Redesigning a minibinder against a Nocardia protein

The target is an alpha-isopropylmalate synthase regulatory domain-containing protein from Nocardia.

Target sequence: MATGAASTDITLTVDGATTITEHRDVGPVEALTRALAAAGLPVRVLGLTQHSIGTGSDSSAITYLEYRMGERSGWSCGRADSVLGASLAAVIRAASSR

Starting minibinder: QLKLQFEDDLELKIEALIIMFEEGKIDAMISFLMQIIREYEEKGKGEEIKEALREFVEEIAKYRGKSVEEVIEELVELFKKARQ

Co-folded model of the target and the binder:
Amino acid sequence: MATGAASTDITLTVDGATTITEHRDVGPVEALTRALAAAGLPVRVLGLTQHSIGTGSDSSAITYLEYRMGERSGWSCGRADSVLGASLAAVIRAASSR
Amino acid sequence: QLKLQFEDDLELKIEALIIMFEEGKIDAMISFLMQIIREYEEKGKGEEIKEALREFVEEIAKYRGKSVEEVIEELVELFKKARQ
């Protein structure tokens, strides 16, 4: 998910409630974590490791990360066709792991 | 706009564990593995995680050119170091 230079709009639906947030001058992962916090899911990414799988035009990516959410910490992972997409998936999975 | 679907993706989690093992990030790997086991046992899916762990060991053995027994011994030793 690439956006223009200055801002990113994040739309989230949590338990049927939808929120829309706008984020300026931050990368997409930070924008997502801020949007999740606004939706009541304050996930902090402590560290993130990205990997590409395969080469050439058909590569995919996996990300694993350590997160903290309130008193709880743990690990998450995500997979997508891009490193950014895999990282966003890992953050969303962390927020959803209750 | 971000559109992601969440499914129980044990295969993805196993792939991540293999990557952590190959990178030598053993403390992280053990922590994540224990988390996965706990999550699946709480969901009543203990048989699924047992099968996944067997596949995990077999995948490592296949890609490393080692027997399952060698991989199990290596993992046990790594777990000992991680708990010191």

All structures and shifts in binding here are computed, not measured.

Problem: The starting design is the first incumbent. Its loop residue L4 rests on target A89 and I92, E7 makes a backbone hydrogen bond to target R93, D9 pairs with target R79, and M20 in helix 1 contacts target Y64 and W75. Would L4F/E7Q/D9E/M20L hurt binding?

Solution: Yes, it is predicted to hurt badly. No reliable complex emerges, so the loss cannot be traced to any one change.

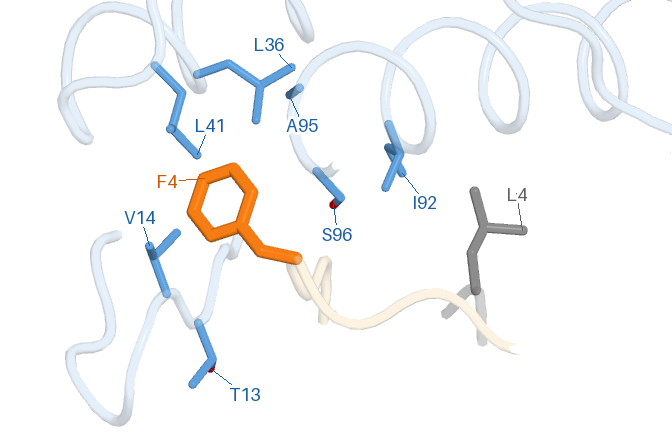
L4F overlaid on the earlier pose near target I92, A95 and S96, with the old side chain gray, the new one orange and target residues blue. Each close-up shows one of several predicted models, with close polar atoms joined by dashes; the discussion ignores those that don't recur across predictions.

Problem: In binder helix 1, I19 lies against target H51 and I62, while E23 touches H51 and hydrogen-bonds to it and target Y64. How would I19L/E23D fare against the incumbent?

Solution: Likely better, and it becomes the incumbent. L19 keeps both contacts and D23 both hydrogen bonds, though binder K25 and S31 lose their bonds to target Y64 and W75. Leucine may fit better, or the shorter acid may sacrifice less flexibility on binding.

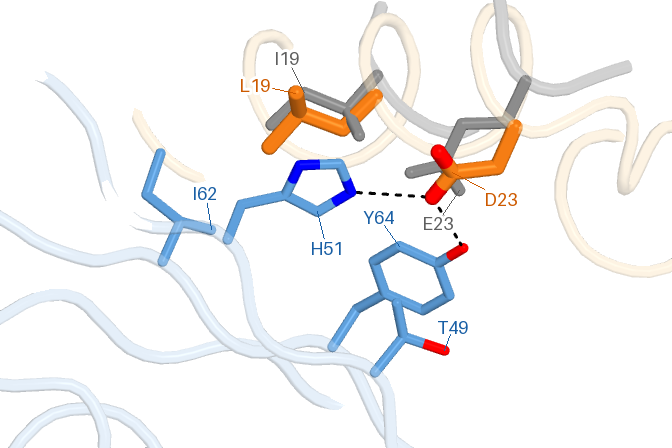
I19L/E23D with target T49, H51, I62 and Y64.

Problem: Binder D9 now only grazes target R93. E15 contacts target I62 and forms a salt bridge with R79, L19 meets target H51 and I62, and F32 in helix 2 covers target W75 and C77. Is the effect of D9G/E15R/L19V/F32L on affinity positive, negative or null?

Solution: Strongly negative in the prediction, with no dependable pose. R15 could repel target R79, and two smaller hydrophobic residues could leave gaps, but neither idea is tested separately.

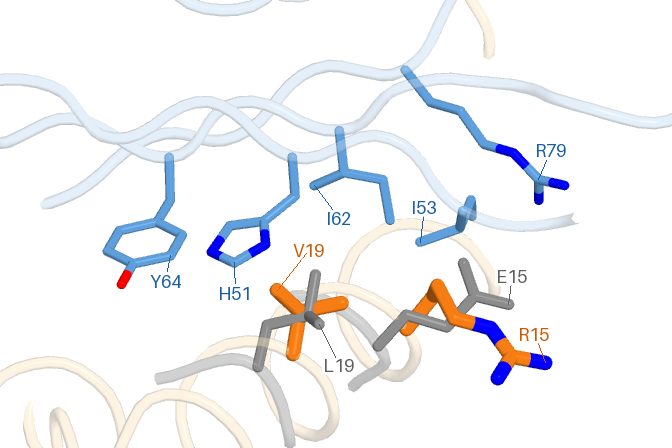
L19V and E15R with target H51, I62, Y64 and R79.

Problem: In binder helix 2, F32 covers target W75 and C77, and Q35 hydrogen-bonds to the W75 backbone. Would F32E/Q35M outcompete the incumbent?

Solution: No, it would plausibly lose. E32 hardly reaches W75, M35 makes no lasting contact, and binder K25 loses its bond to target T49. Charge probably suits this nonpolar patch poorly, and methionine cannot replace the amide's hydrogen bond.

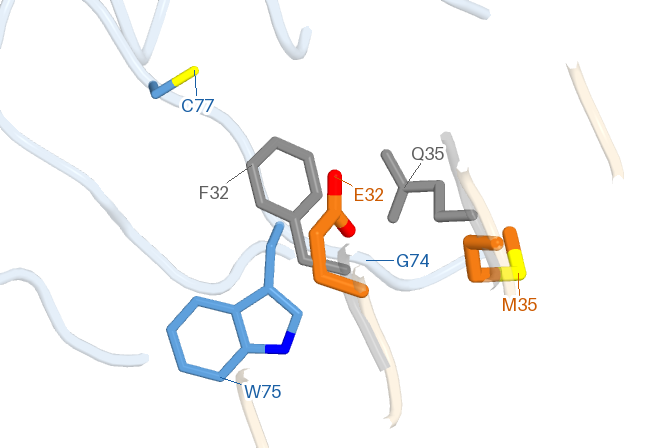
F32E/Q35M with target G74, W75 and C77.

Problem: Binder D9 brushes target R93, while E15 engages target I62 and R79. Is D9A/E15D good or bad for binding?

Solution: Neither, by the prediction, so the incumbent stays. A9 makes no stable contact, and D15 lets go of I62 but keeps the R79 salt bridge. Charge may matter more than length at position 15.

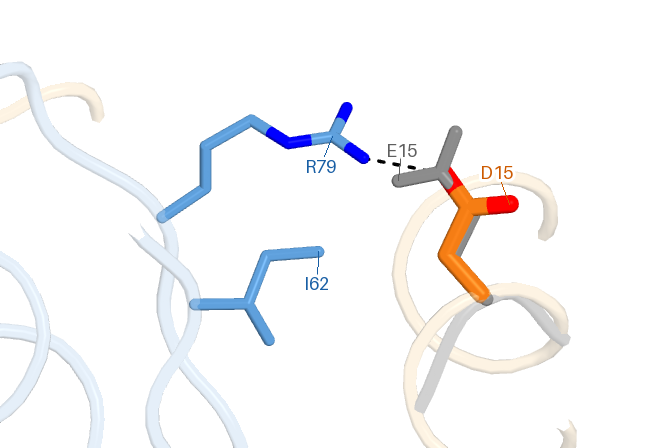
E15D with target I62 and R79.

Problem: K13, in binder helix 1, lightly touches target C77 and R93. Would K13N weaken the binder's hold?

Solution: No, it likely has no real effect. N13 gains a hydrogen bond to R93, while binder L4 loses contact with target A89. These may cancel, or an exposed hydrogen bond may gain little over bonding to water.

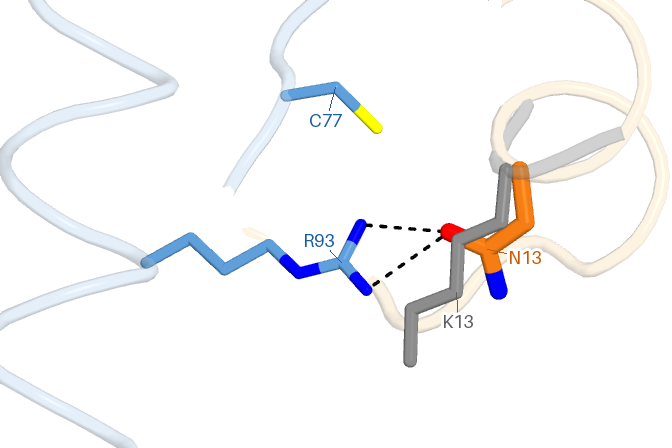
K13N with target C77 and R93.

Problem: Binder M20 spans target Y64 and W75, and Q35 bonds to the W75 backbone. Were the binder to carry M20I/Q35F, how would it fare?

Solution: Likely worse than the incumbent. I20 reaches only Y64, F35 lies against target G74 and W75 without the hydrogen bond, and binder F32 loses target C77. Binder K25 and S31 regain their earlier bonds, but these apparently cannot make up for the altered fit around W75.

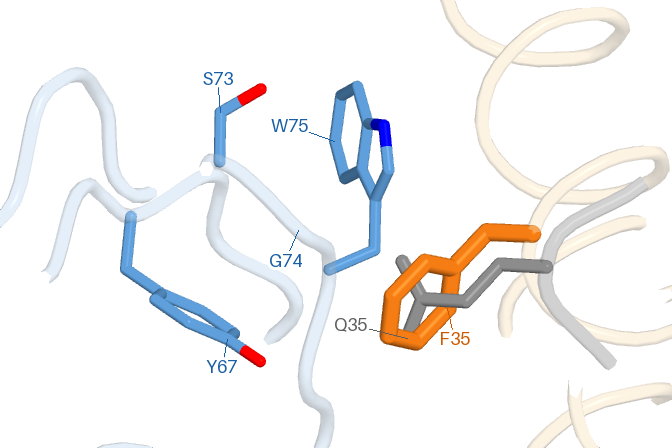
Q35F with target Y67, S73, G74 and W75.

Problem: E47, in binder helix 3, has no regular contact with the target. What effect does E47K have on affinity?

Solution: The predicted effect is null. K47 also stays clear of the target, which probably explains why reversing the charge matters so little.

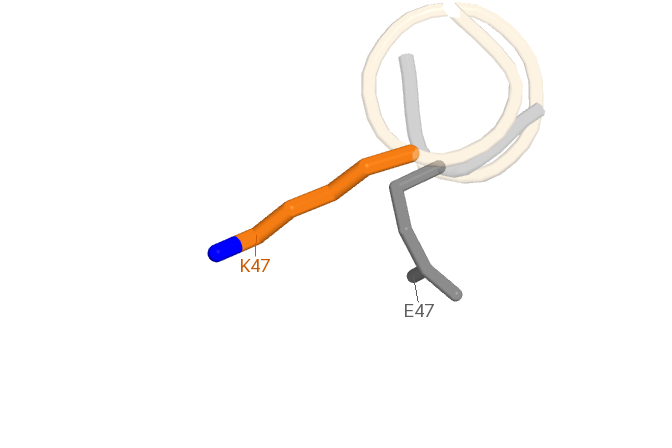
E47K, with no target residue near enough to draw.

Problem: Binder L2 skims target T11, A16 sits against target C77, D23 bonds to target H51 and Y64, and A28 touches target W75. Would L2V/A16F/D23K/A28Y beat the incumbent?

Solution: No, it is expected to lose by a wide margin, and no trustworthy pose is found. Aromatic rings may not fit where alanines sat, and lysine cannot accept hydrogen bonds as aspartate does. The individual costs remain unknown.

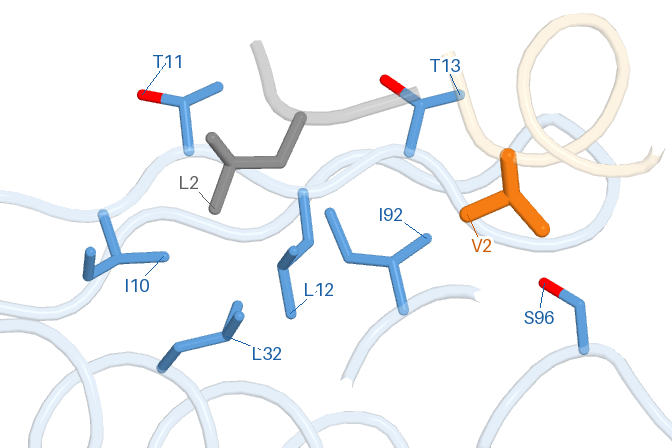
L2V overlaid on the earlier pose near target I10, T11, L12 and T13.

Problem: Binder D9 grazes target R93, M20 contacts target Y64 and W75, K25 bonds to target T49 and leans on Y64, and F32 covers target W75 and C77. Good or bad for binding: D9G/M20E/K25R/F32L?

Solution: Very bad, according to the model, which cannot place the binder with confidence. One suspect is M20E, since burying a carboxylate between aromatic rings is usually costly.

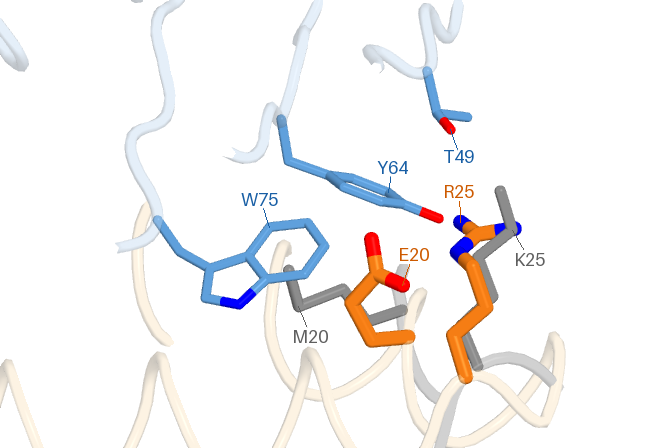
K25R and M20E overlaid on the earlier pose with target T49, Y64 and W75.

Problem: Binder loop residue F6 rests on target R93, and E15 engages target I62 and R79. Would F6I/E15D hurt binding?

Solution: No, little difference is predicted, and neither change is kept. I6 touches target I92 as well as R93, while D15 again keeps only the salt bridge. Position 6 appears not to need an aromatic ring.

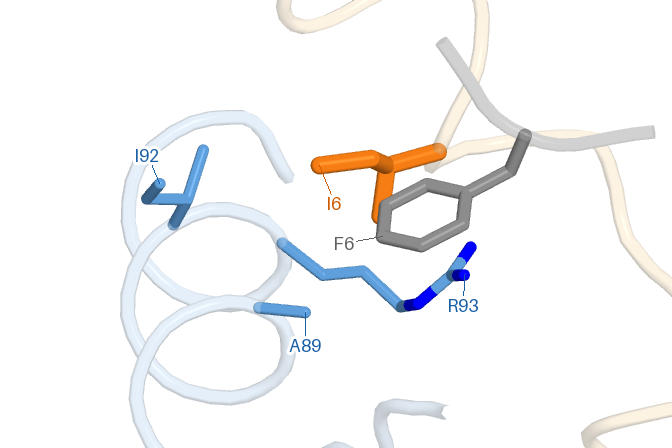
F6I with target A89, I92 and R93.

Problem: Binder D9 is marginally in touch with target R93, and L19 lies on target H51 and I62. How would D9H/L19A compare with the incumbent?

Solution: Likely worse. H9 finds no steady partner, and A19 touches target H51 and Y64 but misses I62. Binder E15 also loses I62, and L4 loses target A89. Since an earlier variant tolerated losing D9, the lost bulk at 19 is the likelier cause.

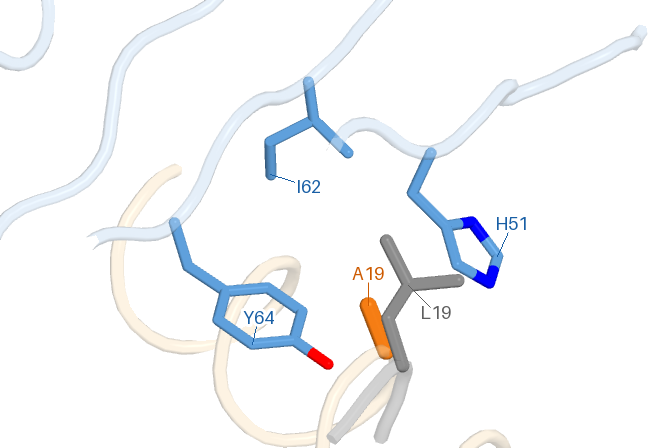
L19A with target H51, I62 and Y64.

Problem: Binder L2 just reaches target T11, and M20 lies across target Y64 and W75. Is the effect of L2K/M20E positive, negative or null?

Solution: It is predicted to be sharply negative, with no credible complex. Both variants carrying M20E fare this way, which suggests that the aromatic patch disfavors an acid, though L2K may contribute.

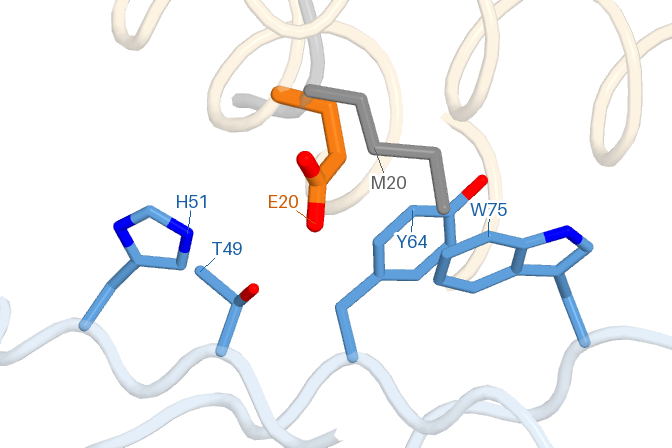
M20E with target T49, H51, Y64 and W75.

Problem: A28, in binder helix 2, sets its methyl group against target W75. Would A28G outcompete the incumbent?

Solution: Plausibly not; they look evenly matched. G28 makes only faint contact with W75, binder F32 gains target S76, and K25 loses its bond to target T49. The methyl group seems to contribute little.

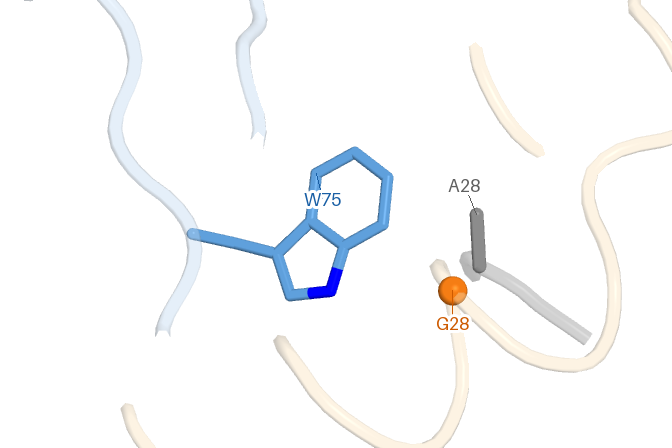
A28G with target W75.

Problem: Binder F6 rests on target R93, which D9 only brushes. Is F6W/D9E good or bad for binding?

Solution: Neither, as computed. W6 has no persistent target contact, while the longer acid E9 forms a salt bridge with R93. The gain may offset the loss, or both may be minor.

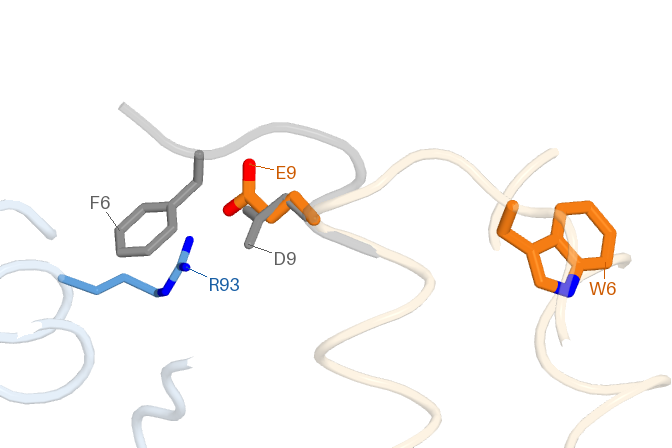
F6W/D9E with target R93, the old binder overlaid on the new pose.

Problem: Binder F6 contacts target R93, and K25 engages target T49 and Y64. E22 in helix 1 and E59 in helix 3 have no steady target partners. Would F6I/E22M/K25R/E59K hurt binding?

Solution: No, it should actually help, and it becomes the incumbent. I6 settles on target I92, binder L4 gains target G85, and R25 only skims target T49, Y64 and W75. M22 and K59 make no stable contact. The loop may sit better on the target helix, but F6I brought no gain alongside E15D, so the cause is unresolved.

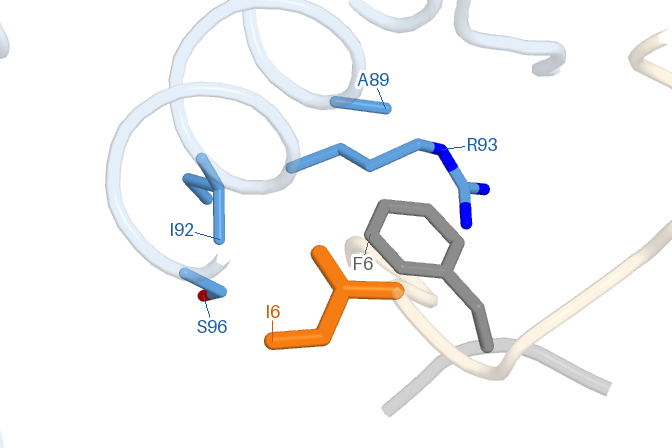
F6I with target A89, I92, R93 and S96, the old binder overlaid on the new pose.

Problem: F79, in binder helix 4, makes no sustained contact with the target. How would F79V fare against the incumbent?

Solution: Likely better, so it is kept. V79 also stays off the target, but binder I6 gains target A89 and R93 while L4 loses G85. A shift in the binder's own packing could be responsible, though the contacts do not establish it.

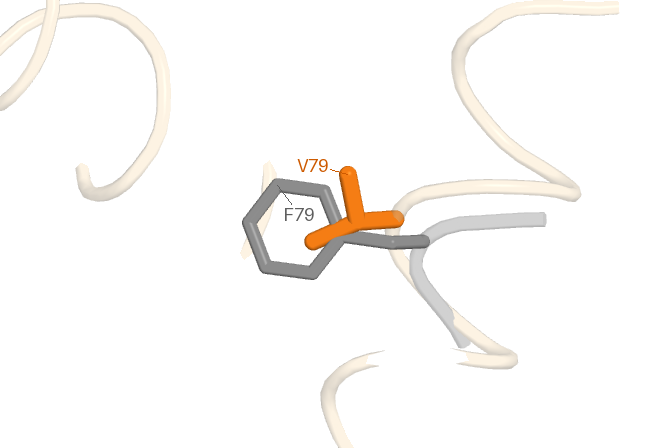
F79V, with no target residue near enough to draw.

The best design carries F6I/I19L/E22M/E23D/K25R/E59K/F79V. It has a confidently modelled interface and is predicted to bind far better than the start.

Final sequence: QLKLQIEDDLELKIEALILMFMDGRIDAMISFLMQIIREYEEKGKGEEIKEALREFVEKIAKYRGKSVEEVIEELVELVKKARQ

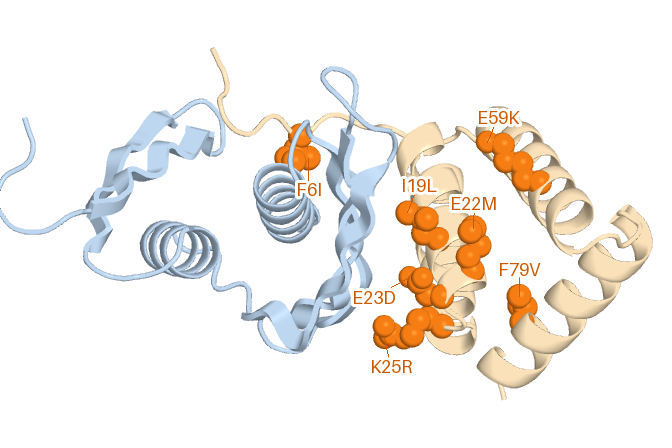
The final complex, with the target pale blue, the binder pale orange and changed side chains as orange spheres.

The predictions favor a binder that covers the target's strands with nonpolar side chains. Binder L12 lies across target I62 and C77 through R79, A16 fits against C77, and L19 covers H51 and I62. Binder M20 spans target Y64 and W75, and F32 covers W75 and C77. On the target helix, binder L4 and I6 supply aliphatic contacts to L88, A89, I92 and R93, and the backbone of binder E7 bonds to R93.

Polar groups complete the modelled interface: a short acid at binder 23 for target H51 and Y64, and an amide at binder 35 for the target W75 backbone. An acid also sits near target R79, supplied by binder E15 in earlier designs and D9 in the final one. Binder positions 6, 9 and 13 tolerate some variation.

The predictions argue against charge at binder 20 or 32, lysine at 23, arginine at 15, a smaller residue at 19, large rings at 16 and 28, and losing the amide at 35. These warnings all come from combined changes, so they point to risks without fixing the cost of any single substitution.